# Charge and shape at a binder interface on Nodulation protein W

The site on Nodulation protein W from Gammaproteobacteria posed a problem of mixed chemistry. Hydrophobic side chains lay among acidic and basic ones, so a binder had to cover nonpolar surface while accommodating the charges around it. The candidate was a 74-residue minibinder with two helices joined by a loop. All structures were computed models of the complex, and every outcome was a prediction drawn from them, not a measurement.

Target sequence: MKNKSTLFKAEQIVHIIDDDEAVLDSLSMLLDSVGVQNAIYDNAQTFLNSFSSDDISMLSGCIVLDIRMPGMSGMECQQRLEALKCPLPIIFVTGHGDVPMAVEAMKKGAIEFIQKPFREQVLLDCIQHALEVNRNNQQRTLHALEVEKRCKSLTERENEVMHRVIAGQANKVIASELNLSQRTVEIHRANVMDKMQVKSLAELVTLVVAKE

Starting binder: SDEDERRLRRLYRVLSRLFDASRRVFRAYTEVGLSGEDPELYRRLSRILDELKDARMETWLEIVRVEEKIERSR

Co-folded model of the target and the binder:
Amino acid sequence: MKNKSTLFKAEQIVHIIDDDEAVLDSLSMLLDSVGVQNAIYDNAQTFLNSFSSDDISMLSGCIVLDIRMPGMSGMECQQRLEALKCPLPIIFVTGHGDVPMAVEAMKKGAIEFIQKPFREQVLLDCIQHALEVNRNNQQRTLHALEVEKRCKSLTERENEVMHRVIAGQANKVIASELNLSQRTVEIHRANVMDKMQVKSLAELVTLVVAKE
Amino acid sequence: SDEDERRLRRLYRVLSRLFDASRRVFRAYTEVGLSGEDPELYRRLSRILDELKDARMETWLEIVRVEEKIERSR
Repeated sequence: MKNKSTLFKAEQIVHIIDDDEAVLDSLSMLLDSVGVQNAIYDNAQTFLNSFSSDDISMLSGCIVLDIRMPGMSGMECQQRLEALKCPLPIIFVTGHGDVPMAVEAMKKGAIEFIQKPFREQVLLDCIQHALEVNRNNQQRTLHALEVEKRCKSLTERENEVMHRVIAGQANKVIASELNLSQRTVEIHRANVMDKMQVKSLAELVTLVVAKE
Repeated sequence: SDEDERRLRRLYRVLSRLFDASRRVFRAYTEVGLSGEDPELYRRLSRILDELKDARMETWLEIVRVEEKIERSR
């Protein structure tokens, strides 16, 4: 219970970027019908301009991105999002004849591609997967931040003791190597367990390894 | 042709099942990652996810190929 992750309040949003108004309307209507929040953009630059660089790193959801658009292409947009460290998984939308670009997008880290016209269930399966990936990445980030916060509450000596305890060293060895009494090591070890909010060595190891 | 249409339907069923498998393996991957107890299993599940992504991509490529074949025959 004490280790329950902090809830993020940000809602996941599917960002749909396509220059074809019919595609935007069709996708938005489909997502509305299943209660998935979405935003539409008729070009990539409008999407990028909607967020500051700090804001874009904090987004939740995924991106559905057309490959061929006037102005900035989907491939160029992918490159810019990568440079801005946008955390959102990208699903590419392809038209006929775009297979080589879809393959390249997958090699560069896109999570999936979908061919137009959309088969509704396949699109929803793909979006659901992308949203699960996004949620997991955020929970891992929150967990790592909580562990880091707990680690920063340790004194330098407590931190040294913690790492040796995780390595499996007995109190006698820790005391010898740190030039401390065994009683002092026991005190530091107890403080580590308390500050890290764990009741056992197994819990401590699990907490510290999961941060990575 | 009717055979092409039947093949297309089968490919979409395979794709849907690969998405389901990917989500289930991803949840196991998440559980192992948060526990931190088994780094080798974590890495193995990561490799399995990569293979499932490759399988989804290969399935999509064949879907696109079959759909283009159907479109050309109209």

In the starting model, binder helix 1 lay along the target helix bearing D125, H129, E132 and N136. Helix 2 met the target's strand residues E112 to Q115, along with V99 and M106. Each step made one or more substitutions in the incumbent, the best design so far, and was judged against it.

## Helix 2 along the target strand

The first step, E67L, had a strongly negative predicted effect. Binder E67 had only grazed target Q115, and the leucine variant could not be placed on the target with confidence. So faint a contact did not explain so large a loss.

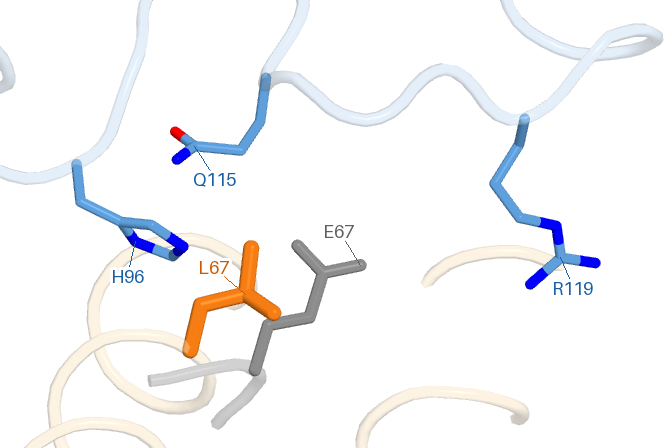
E67L near target H96, Q115 and R119, with the old side chain in gray, the new one in orange and target residues in blue. Only one of the repeated predictions is pictured each time, with dashes for its possible hydrogen bonds; a bond that most other predictions lack is treated as absent in the text.

For R56G, also in helix 2, the prediction was again strongly negative. The arginine had formed a salt bridge with target E112, and without it no reliable pose emerged. Glycine removed that charge pairing and may also have loosened the helix.

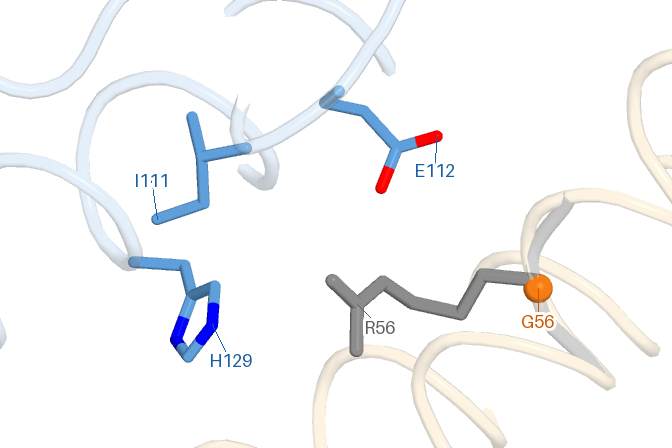
R56G laid onto the incumbent's pose, beside target I111, E112 and H129.

## The helical face and target E112

Together, S16A and F19Y in helix 1 had a large negative predicted effect. S16 had hydrogen-bonded to target D125, while F19 had rested against E112, D125 and C126. Alanine could not supply that bond, but with two changes and an uncertain pose, neither could be singled out.

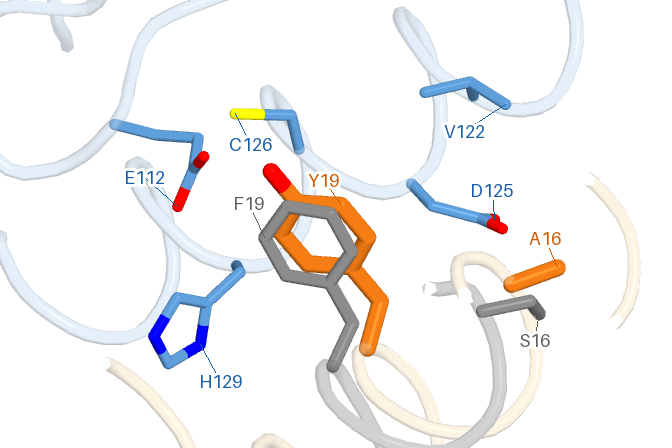
S16A and F19Y with target E112, V122, D125, C126 and H129.

The predicted effect of F26Y was negative. The helix 1 phenylalanine had lain against target V133 and N136. Adding a hydroxyl left the binding mode unresolved, so no particular contact could be blamed.

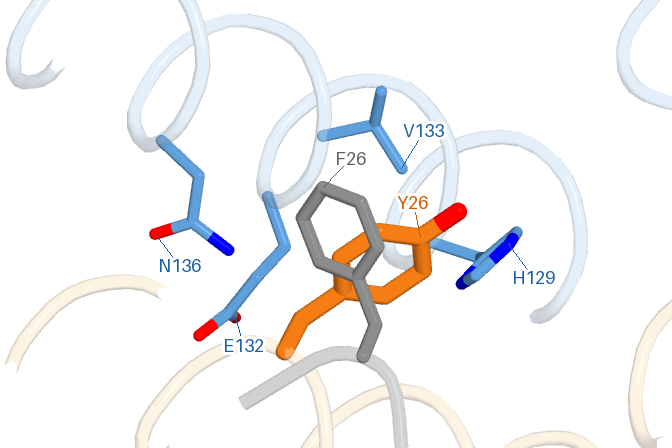
F26Y among target H129, E132, V133 and N136.

A further step at position 56, R56H, was strongly negative in prediction and yielded no dependable pose. Histidine is shorter than arginine and mostly uncharged at neutral pH, so it was probably a poor partner for target E112.

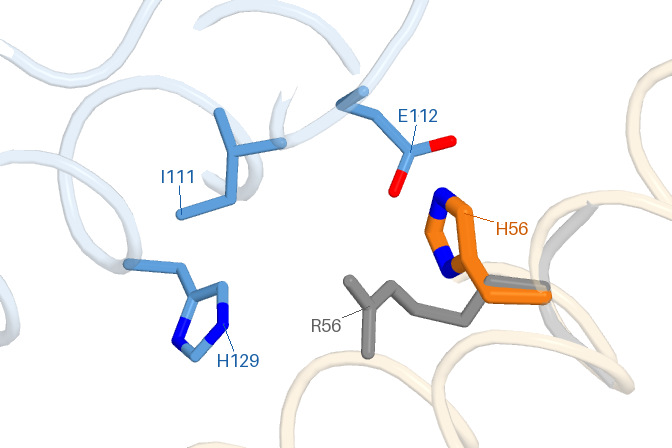
R56H superimposed on the incumbent's pose, near target I111, E112 and H129.

The combination of S22N, T30F and L34H gave a negative predicted effect. Binder S22 and L34 had merely brushed target H129 and T206, respectively, whereas T30 had contacted and hydrogen-bonded to N136. Phenylalanine could not keep that bond, although the variant's uncertain placement left the cause open.

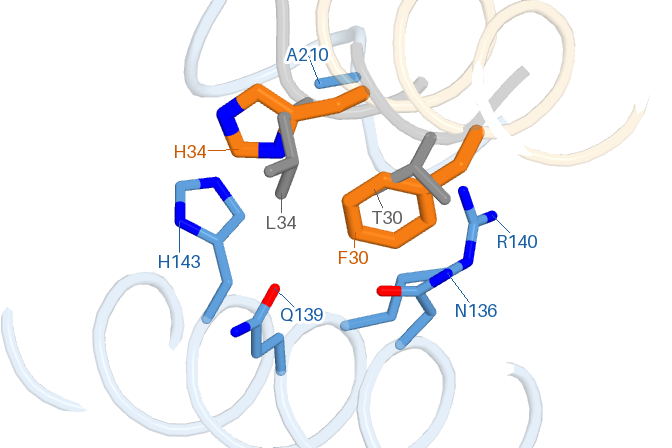
T30F and L34H with target N136, Q139, R140, H143 and A210.

With R23S, the predicted effect was sharply negative. This helix 1 arginine had hydrogen-bonded to the backbone of target D125 and stretched across Q128, H129 and E132. Serine was presumably too short to span that surface, and the complex could not be modelled convincingly.

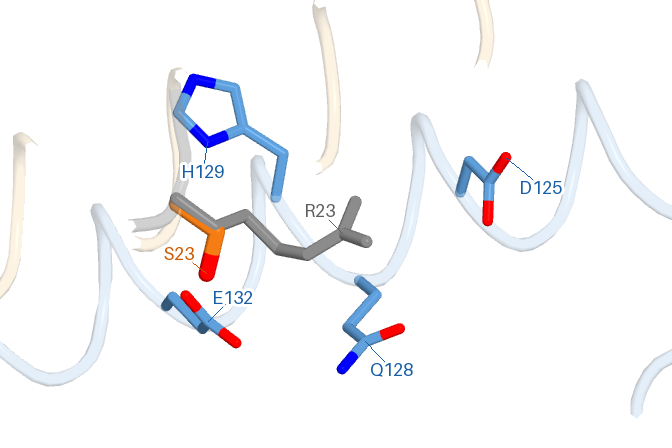
R23S overlaid on the incumbent's pose, facing target D125, Q128, H129 and E132.

R56M was negative in predicted effect, though less so than glycine or histidine at this position. It too lacked a trustworthy pose. Methionine retained much of arginine's length without its charge, and the three variants together suggested that reach helped but a positive group for target E112 was also needed.

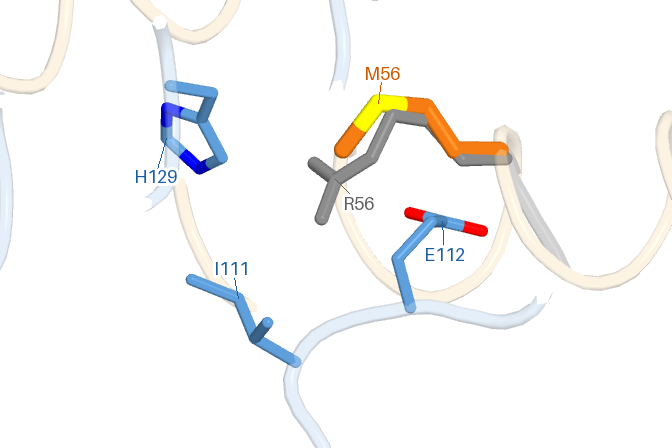
R56M placed on the incumbent's pose, next to target I111, E112 and H129.

The substitution F26E had a strongly positive predicted effect and became the incumbent. Glutamate preserved the contacts with target V133 and N136 and added a salt bridge to R140, which neither phenylalanine nor tyrosine could form. That pairing plausibly drove the gain. Elsewhere, binder F19 and S22 settled against target H129 and R27 against E132, while R23 left Q128 and T30 lost its hydrogen bond to N136.

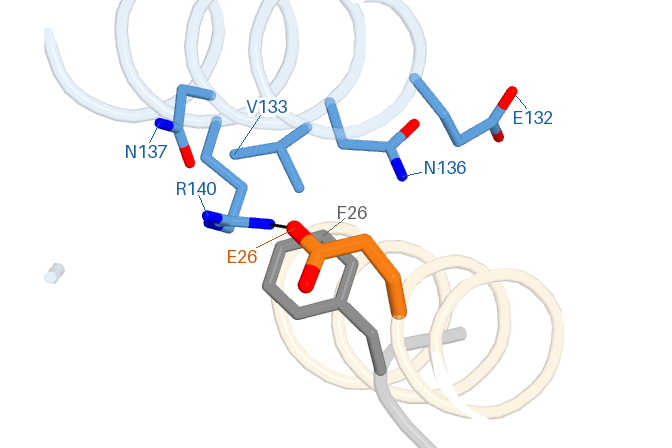
F26E with target E132, V133, N136, N137 and R140.

## The loop and its flanking helices

Made together, S35N, D38S and V64I had a positive predicted effect, and all three were carried forward. Position 35 merely traded a glancing contact with target T206 for one with E203. In the loop, D38 had had no stable partner, whereas S38 hydrogen-bonded through its backbone to T206, and neighbouring P39 came to rest on target A202, V205 and T206. In helix 2, the larger I64 kept valine's contacts with V99 and Q115 and also reached F113. Either region might have supplied the benefit.

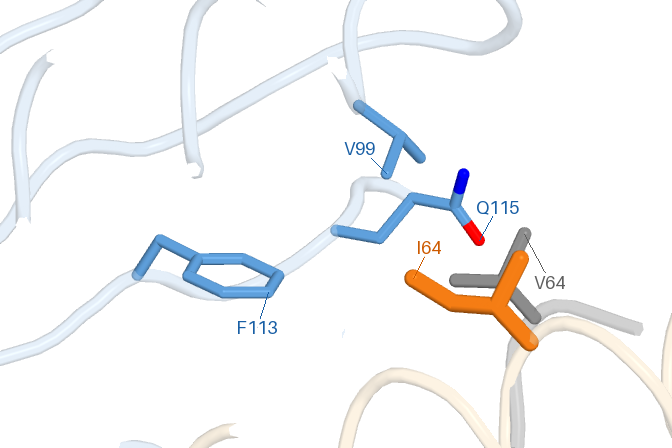
V64I against target V99, F113 and Q115.

The predicted effect was negative for the next set, E26Y, Y29F and N35S. Binder Y26 still lay on target V133 and N136, but exchanged the R140 salt bridge for a hydrogen bond to N137. F29 contacted R140 as the tyrosine had, and position 35 still only skimmed E203. Binder T30 and L34 lost hydrogen bonds to R140 and H143, respectively, and S22 parted from H129. Removal of the charge at position 26 was a likely cause, though it was not isolated here.

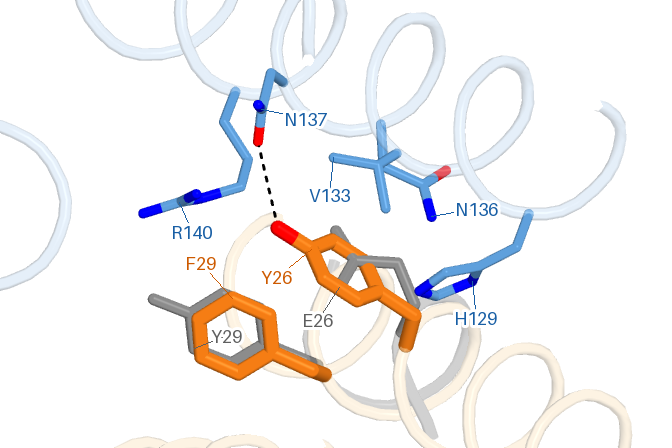
E26Y and Y29F beside target H129, V133, N136, N137 and R140.

## The charged patch around target E112 and R119

F19Y, this time alone, was neutral in predicted effect and was not retained. Tyrosine kept the contacts with target E112, D125, C126 and H129, and its new hydrogen bond to E112 brought no evident advantage. This cast suspicion on S16A in the earlier pair, although the surrounding binder had since changed.

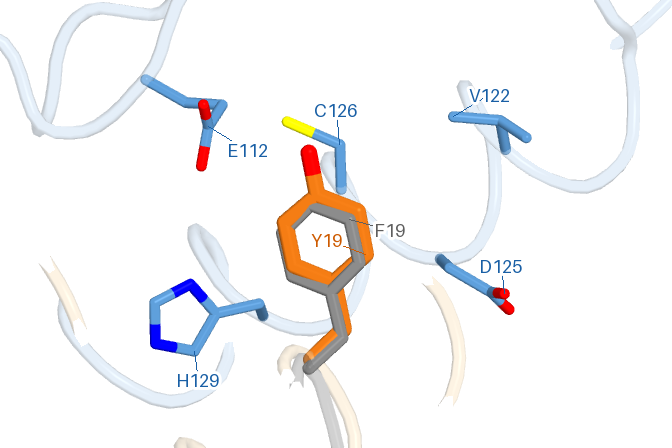
F19Y with target E112, V122, D125, C126 and H129.

Pairing R9E with F19R produced a positive predicted effect and a new incumbent. Binder R9 had made no lasting contact, and probably sat poorly near the like charge of target R119, with which E9 now formed a salt bridge. R19 still lay along D125, C126 and H129, and turned the contact with E112 into another salt bridge. Both changes complemented target charges, so the credit could not be divided.

The rest of helix 1 adjusted as well. Binder R23 gained a salt bridge to target E132, T30 settled against R140, and S22 left H129. E26 moved off V133 and N136 and hydrogen-bonded to H129.

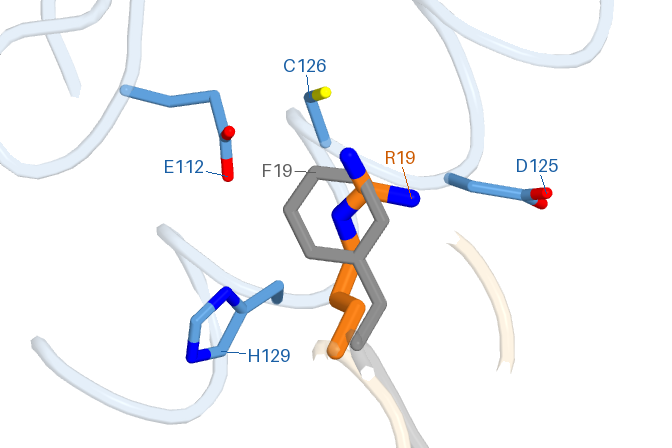
F19R among target E112, D125, C126 and H129.

## The outer ends of the interface

In the loop, G36L had a negative predicted effect. Glycine had lightly touched target A202, E203, T206 and L207, and leucine pressed more fully against the last three. However, the backbone hydrogen bonds from binder L34 to target H143 and from S38 to T206 disappeared, as did the packing of T30 on R140. The added bulk, or the loss of glycine's flexibility, probably displaced the turn.

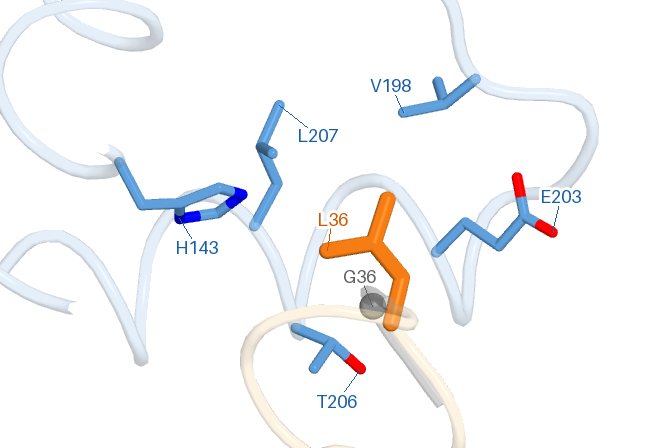
G36L near target H143, V198, E203, T206 and L207.

For K53T with I64F, both in helix 2, the predicted effect was strongly negative. K53 had lain on target M106 and hydrogen-bonded to the backbones of M106 and A110, whereas threonine scarcely reached M106. F64 kept V99 but abandoned F113 and Q115 for H96 and P100. In helix 1, R19 and E26 lost their H129 contacts and T30 its packing on R140, although R19 gained packing on E112 and E26 a salt bridge to R140. A side chain too short at 53, one too bulky at 64, or both could have been responsible.

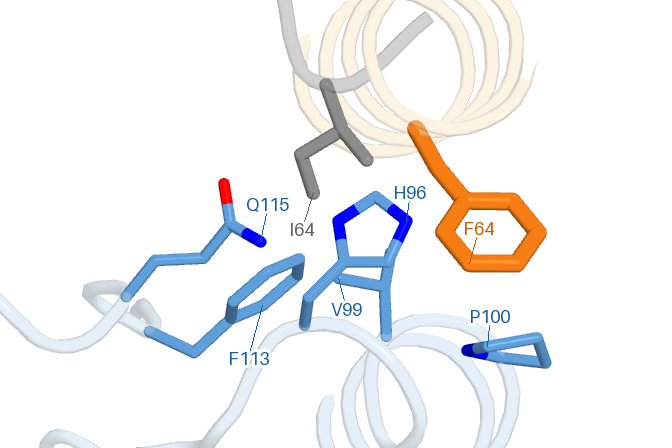
I64F with target H96, V99, P100, F113 and Q115.

## The interface as a whole

The best design carried R9E, F19R, F26E, S35N, D38S and V64I. Its predicted advantage over the starting binder was large, and its interface was modelled with confidence.

Final binder: SDEDERRLERLYRVLSRLRDASRRVERAYTEVGLNGESPELYRRLSRILDELKDARMETWLEIIRVEEKIERSR

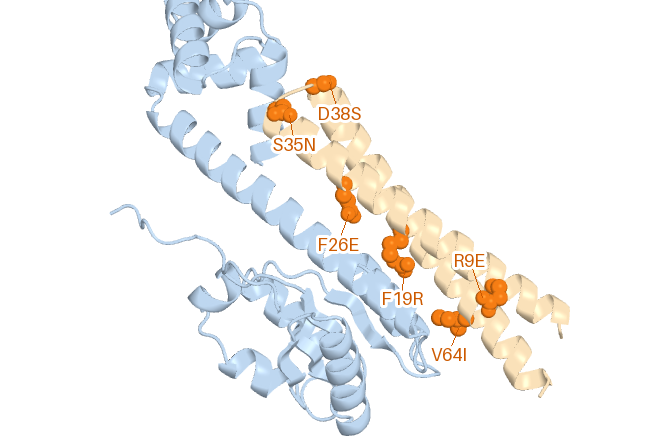
The final complex, with the target in pale blue, the binder in pale orange and side chains that differ from the start as orange spheres.

The predictions favored complementary charge along both binder helices. Target E112 was paired with R56 and R19, E132 with R23 and R27, and R119 with E9. Glutamate was preferred to an aromatic ring at binder position 26, near target H129 and R140, although its partner varied between models.

Nonpolar packing came from binder Y12 on target R119 and V122, M57 and L61 around V103, and W60 on F113, I114 and V122. These binder residues were never varied, so their importance was inferred from contacts alone. On the evidence of combined substitutions, the models also favored a medium-sized aliphatic residue at 64, a long hydrogen-bond donor at 53, and serine at 38, with P39 resting on the target's C-terminal helix.

The predictions argued against replacing the arginines at binder positions 23 and 56 with shorter or uncharged residues, and against tyrosine at 26, leucine at 67 or bulk at loop position 36, where closer local packing came at the expense of neighbouring hydrogen bonds.